Interviewer: A loop glutamate on auxin-binding protein 1 from Arabidopsis thaliana meets an arginine, a phenylalanine and a tyrosine of our starting nanobody.

The target is: APCPINGLPIVRNISDLPQDNYGRPGLSHMTVAGSVLHGMKEVEIWLQTFAPGSETPIHRHSCEEVFVVLKGSGTLYLAETHGNFPGKPIEFPIFANSTIHIPINDAHQVKNTGHEDLQVLVIISRPPIKIFIYEDWFMPHTAARLKFPYYWDEQCIQESQKDEL

The nanobody, numbered sequentially along its chain, is: EVQLVESGGGVVQPGRSLRLSCAASGFTISRKNMHWVRQAPGKGLEWIGNIYSTGLINYNPSLKSLVTISRDDSTNTLYLQMNSLRAEDTAIYYCAKERFGFQFFIFDEDHFYWGKGTLVTVSS

Predicted complex (target, then binder):
């Protein structure tokens, strides 16, 4: 998909946004407002749709995250970050109109445990993201895989820099 | 320790069917997302399909009519049924377990535990 750069219209229709995760099974992703695609400095906003059974990794990140469930249902798994590993998560059912606040650095996972698509609007702070990814809830924090800087739209970094000399 | 052992490969004539097995140990297969992937001689990896922990199955659209993935939770075994085999289906077939969740990464060898593979040769 093309990587639009600075100068895009301020008002954009979601139906016109490119699929950023097209081809990955079980996930639809649209960057509603991105740091690379749209020049956002303080926040990014994503619209994600999870097919039944799909899930995020178990992960934590250096930014606050809020998401709002627009459609469907699923489960949030959340563990407070203390000790040497995340530990057994608390499970929270989530459904349309649920609003969720993920504290900075708390390990979490969202899974579509329902029978229909789970659609969420995601708001994250302070891109680029520093993200730690776990194979399971008992993996030591020191063994988690670090990704930093993380941008969902990383492949567009060269295009966002075309205006330099 | 995660271990994946594929079996069922061999030489088969075009038009025939073949069922591959992947015996898993070190984890419970029904709690993880599992994949089948193949690599033809001189080619890159080709994703065949996956099965989520919930039992939802997705296929590579180009292979969807030719393959069926299934899982037997009681034996901790993943299966790939292949029908109407063609010479171009000659490949090493791997089962793979996601390490970190596929969603954040483009398909990448480092994000999976891999079996040793089983060779399927389709020859006329």

Designer: That is the target's Glu135, beside the binder's Arg99, Phe100 and Tyr113. All structures and binding effects here are computed and would need confirming by experiment.

Interviewer: Suppose the first trial introduces N58Y, Q103G and I106K. Does the nanobody bind more poorly?

Designer: No, it's predicted to bind better, and becomes the current lead. In CDR2, Asn58 rests against target Pro25, whereas Tyr58 hydrogen-bonds to the backbone of target Pro52. In CDR3, Gly103 only grazes the surface, as glutamine does, while Lys106 reaches target Tyr22 where isoleucine has no steady partner. Some hydrogen bonds disappear elsewhere, and no single change can take the credit.

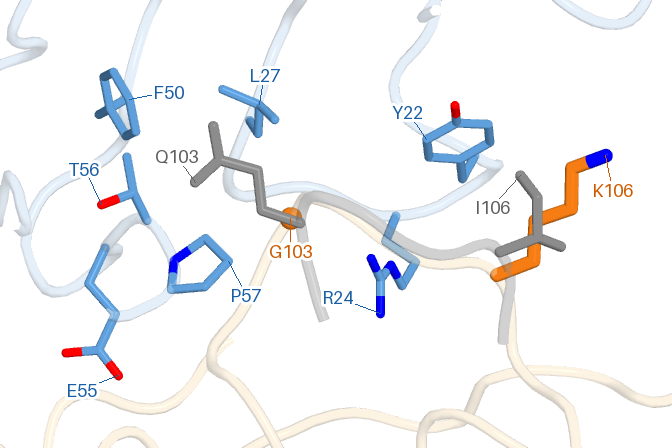
Q103G and I106K near target Tyr22 and Arg24, with old side chains gray, new ones orange and target residues blue. Only one of the repeated predictions is pictured each time, with dashes for its possible hydrogen bonds; the description keeps to bonds found in a majority of the models.

Interviewer: Any binding benefit from D110Q?

Designer: No predicted benefit, no harm. Either residue hydrogen-bonds to target Arg145 through its own backbone, which probably explains the tolerance.

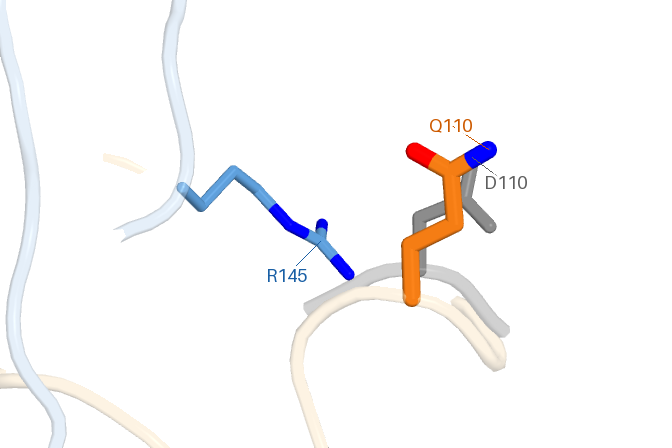
D110Q beside target Arg145.

Interviewer: Against the current lead, is the Y52F, L56I and G103P variant tighter or looser?

Designer: Neither; predicted affinity is similar. Phe52 keeps tyrosine's packing against target Gly53 and Ser54, and Ile56 stays on target Pro52. Pro103 settles against target Arg24 as the binder's Phe107 leaves it, possibly an even trade.

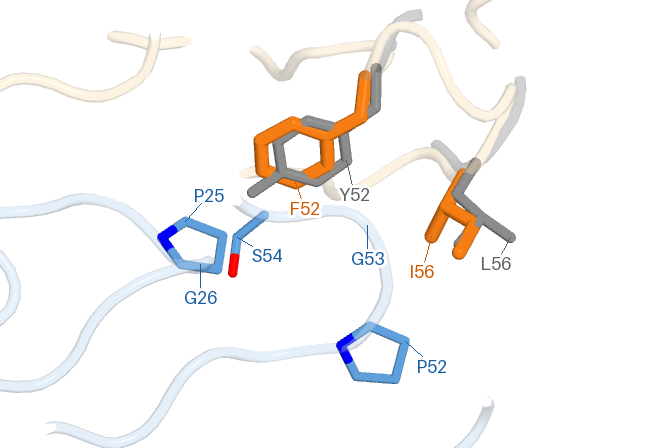
Y52F and L56I near target Pro52, Gly53 and Ser54.

Interviewer: What would you anticipate from T54N, L56V and F100Y?

Designer: Essentially the same predicted binding. Position 54 remains peripheral, and the shorter Val56 only brushes target Pro52. Tyr100 loses target Tyr134 but keeps Ile133, Glu135 and Arg145, suggesting another aromatic ring can serve here.

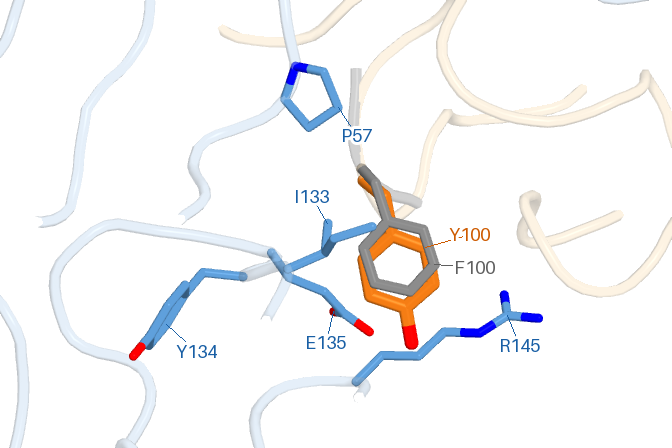
F100Y among target Ile133, Tyr134, Glu135 and Arg145.

Interviewer: Suppose Y58V, F100M and F102N are present. Is it a poorer binder?

Designer: Yes, far poorer in the prediction, with no reliable bound arrangement. The changes remove Tyr58's hydrogen-bonding group, Phe100's ring and the Phe102 ring lying against target Arg24 and Gly26. Lost aromatic packing is a plausible cause, but the effects can't be separated.

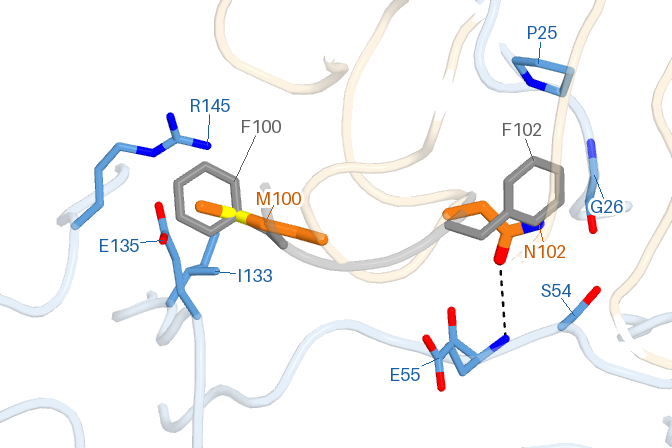
F102N and F100M near target Gly26, Ile133 and Arg145.

Interviewer: Does D110E bring any benefit?

Designer: Neither benefit nor harm is predicted. The backbone bond to target Arg145 persists, and the longer side chain adds a salt bridge to target Lys147. Competition from water may limit its value.

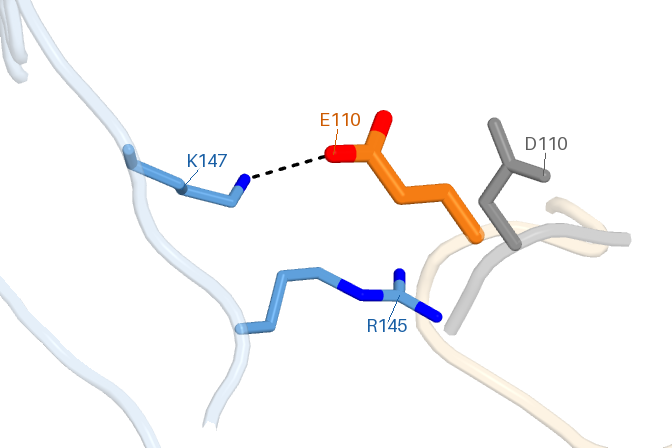
D110E with target Arg145 and Lys147.

Interviewer: Is binding tighter or looser with S53Y, F100D and G103F?

Designer: Much looser, as modelled, and the binder can't be placed with confidence. Ser53, which hydrogen-bonds to target Lys111, becomes bulky, as does Gly103, while a charge replaces Phe100's ring. Any of these could contribute.

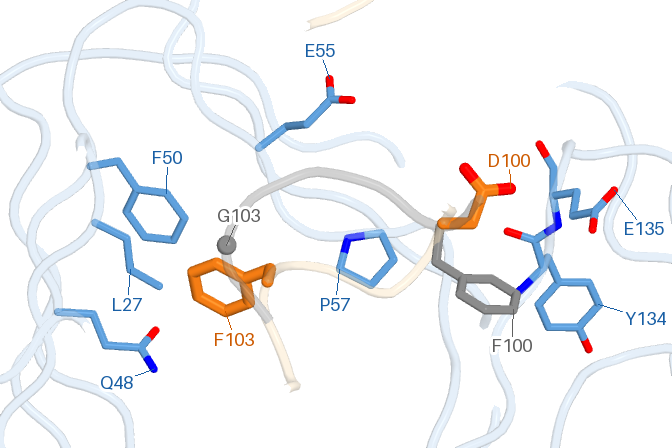
F100D and G103F near target Leu27, Pro57 and Tyr134.

Interviewer: What outcome would you expect from F112N?

Designer: A large predicted decline, with no dependable pose. Phe112 only skims target Arg24, so its contacts don't explain this. Its ring may support the shape of CDR3.

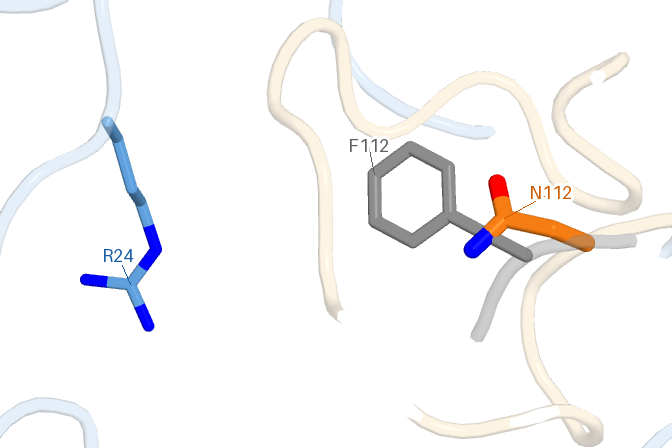
F112N near target Arg24.

Interviewer: With R99K in place, would binding be poorer?

Designer: No, it's predicted to be about as good. Lysine loses arginine's packing and salt bridge with target Glu135, and the binder's Ser53 loses its hydrogen bond. Both residues at 99 sit near the target's positive Arg145, so the bridge may be worth less than it appears.

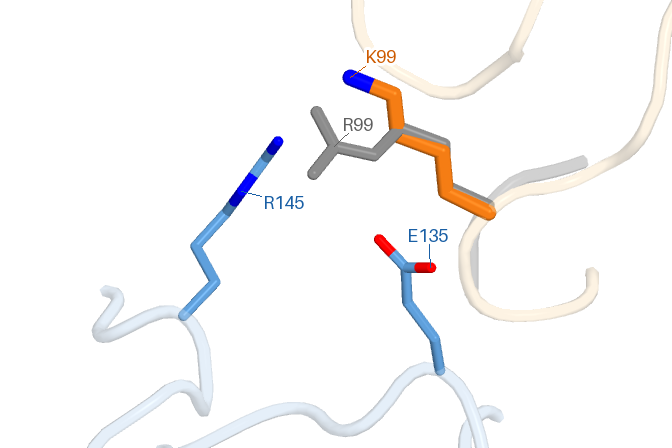
R99K beside target Glu135 and Arg145.

Interviewer: Any gain from N33R, F104L and Y113H?

Designer: None. Together they're a large predicted liability, leaving no convincing complex. In the current lead, CDR1's Asn33 hydrogen-bonds to target Glu55, Phe104 lies against target Pro57 and Trp152, and Tyr113 hydrogen-bonds to target Glu135. This trial can't tell us which matters most.

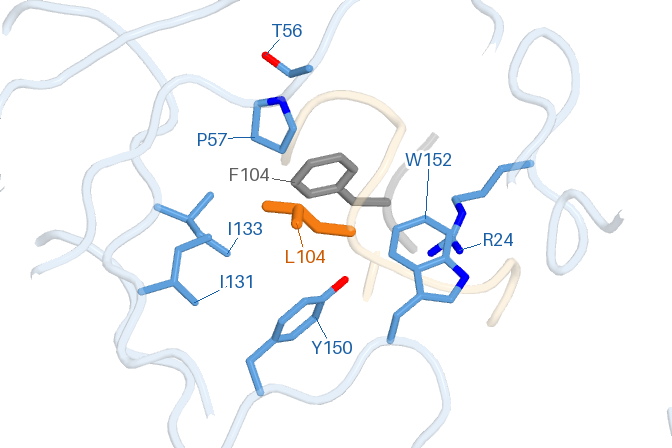
F104L near target Pro57, Tyr150 and Trp152.

Interviewer: Does Y52H make binding tighter or looser?

Designer: Looser, by the prediction. Histidine keeps the packing against target Gly53 and Ser54, and even adds a hydrogen bond to Gly53's backbone. The contacts don't account for the loss, though a six-membered ring may cover this loop better.

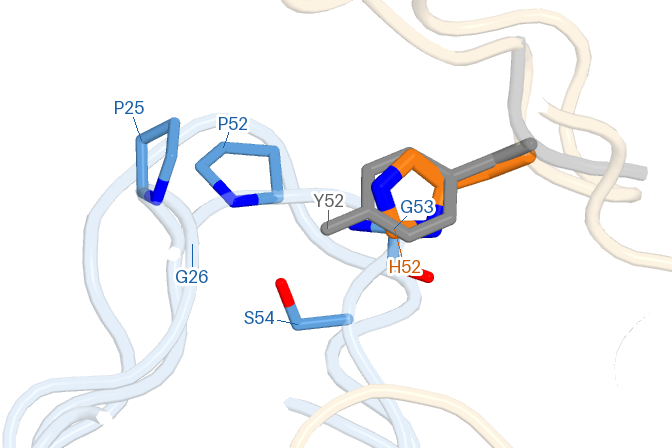
Y52H against target Gly53 and Ser54.

Interviewer: If you tried F100L alone, what would you anticipate?

Designer: A steep decline in predicted binding, with no trustworthy placement. Leucine is hydrophobic too, so the target patch of Ile133, Tyr134, Glu135 and Arg145 seems to need a broad, flat ring.

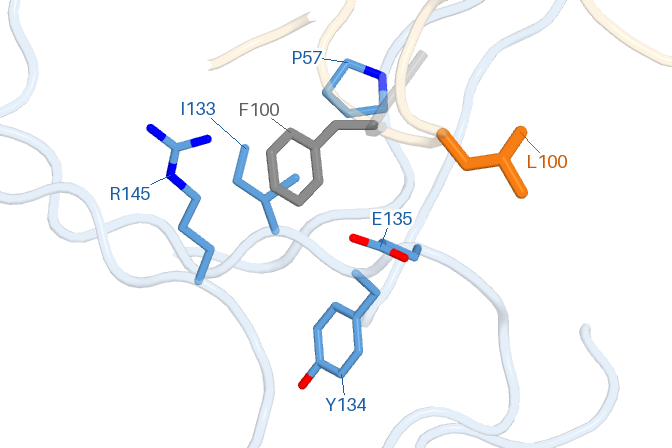
F100L near target Ile133, Tyr134 and Arg145.

Interviewer: Suppose it's F100E instead. A poorer binder?

Designer: Yes, predicted to be far poorer, again without a reliable pose. Glutamate could in principle pair with target Arg145, but it gives up the ring and would bring negative charge near target Glu135.

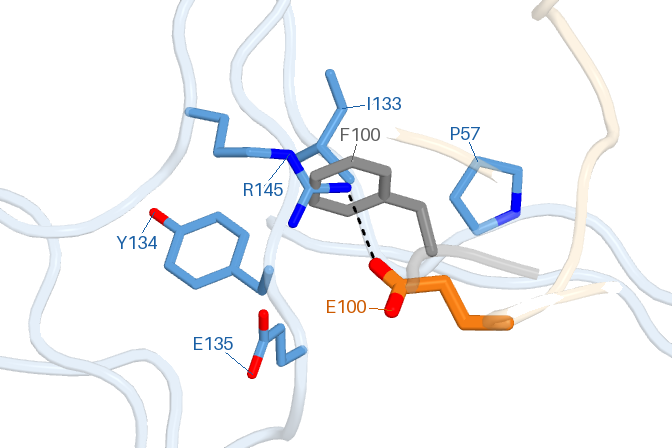
F100E near target Ile133, Glu135 and Arg145.

Interviewer: Any benefit from L56I on its own?

Designer: Yes, a predicted benefit, and this becomes the current lead. Both side chains rest on target Pro52, so the contacts offer no clear reason. Isoleucine's branching may fit better, although no gain appears when Y52F and G103P accompany it.

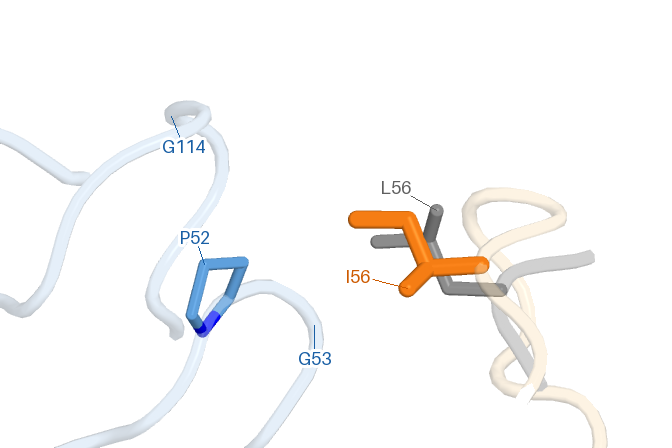
L56I beside target Pro52 and Gly53.

Interviewer: Relative to that lead, is the Y58F, F104S and K106I variant tighter or looser?

Designer: Neither; computed affinity roughly matches, but the binder shifts. Phe58 lacks the hydroxyl for bonding to target Pro52 and lies against target Pro25, Gly26, Ala51 and Ser54. Ser104 exchanges broad packing around target Pro57 and Trp152 for hydrogen bonds to the target backbone at Gly23 and Arg24. Ile106 lets go of target Tyr22. The new contacts may offset those lost.

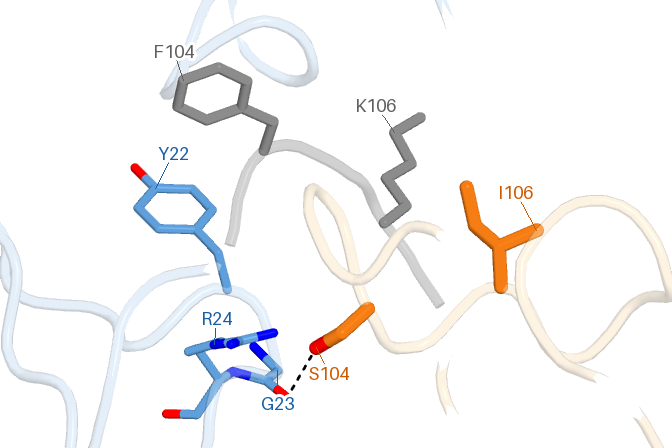
F104S and K106I near target Tyr22, Gly23 and Arg24, with the old binder overlaid on the new pose.

Interviewer: What would you expect from I56E?

Designer: A predicted improvement, making this the current lead. Glutamate keeps the contact with target Pro52 and extends to Gly53, which the binder's Thr54 now also touches. No salt bridge appears, so the gain may come from reach and a polar tip that tolerates water.

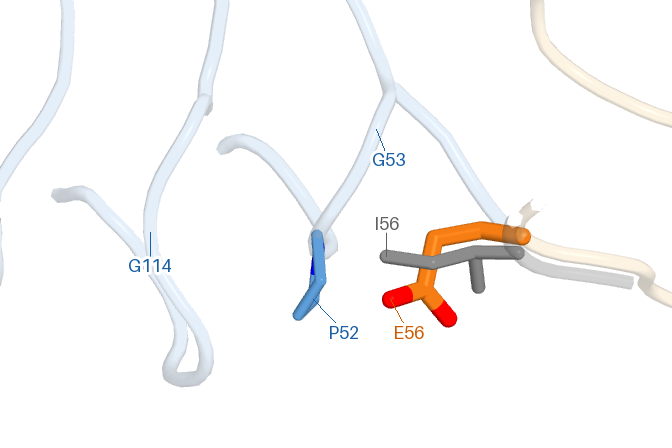
I56E beside target Pro52 and Gly53.

Interviewer: Suppose E56S follows. Does binding suffer?

Designer: Yes, it's predicted to weaken. Serine hydrogen-bonds to the backbone of target Pro52 but gives up the packing on Pro52 and Gly53. Covering this loop seems worth more than that bond.

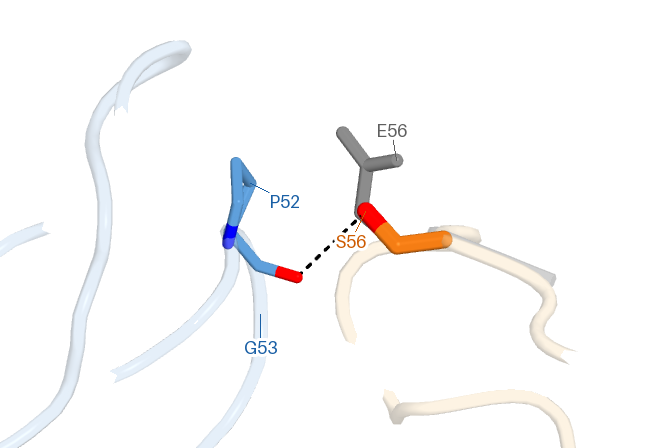
E56S near target Pro52 and Gly53.

Interviewer: Any binding benefit from G101V?

Designer: None. It's a major predicted liability. Glycine lightly touches target Glu55, Thr56 and Pro57; valine presses on Glu55 and Thr56, while the binder's Phe100 loses target Tyr134. A branched side chain may crowd or reshape CDR3.

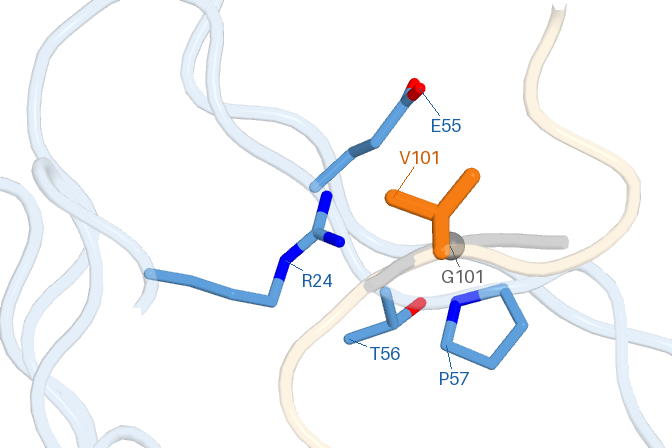
G101V near target Glu55, Thr56 and Pro57.

Interviewer: Which design ranks highest overall?

Designer: The one carrying L56E, N58Y, Q103G and I106K. It's predicted to bind far better than the start, with moderate confidence in the modelled interface.

Its sequence is: EVQLVESGGGVVQPGRSLRLSCAASGFTISRKNMHWVRQAPGKGLEWIGNIYSTGEIYYNPSLKSLVTISRDDSTNTLYLQMNSLRAEDTAIYYCAKERFGFGFFKFDEDHFYWGKGTLVTVSS

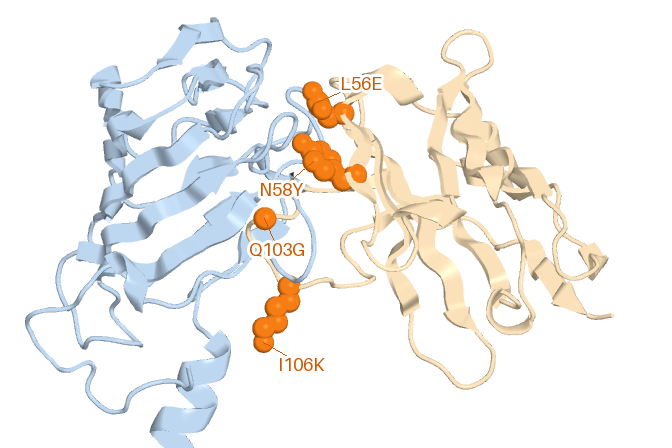
The whole final complex, with the target pale blue, the binder pale orange and side chains differing from the start as orange spheres.

Interviewer: So what does this target want from a binder?

Designer: The predictions favor an aromatic CDR3: a flat ring at 100 against target Ile133, Glu135 and Arg145, with Gly101 and Phe112 preserved. Phe104 and Phe105 add packing around target Trp152 and Tyr150, though a shifted pose manages without Phe104.

In CDR2, facing the target loop from Pro52 to Ser54, they favor a six-membered ring at 52 and glutamate at 56, ahead of isoleucine, leucine or serine. An aromatic at 58 looks useful, but that evidence comes only from combined changes. The best design also keeps hydrogen bonds from Asn33, Ser53 and Tyr113 to target Glu55, Lys111 and Glu135, respectively.

Binder positions 99 and 110 tolerate similar side chains. The predictions argue against non-aromatic residues at 100, bulk at 101, and counting on an extra hydrogen bond or salt bridge to improve binding.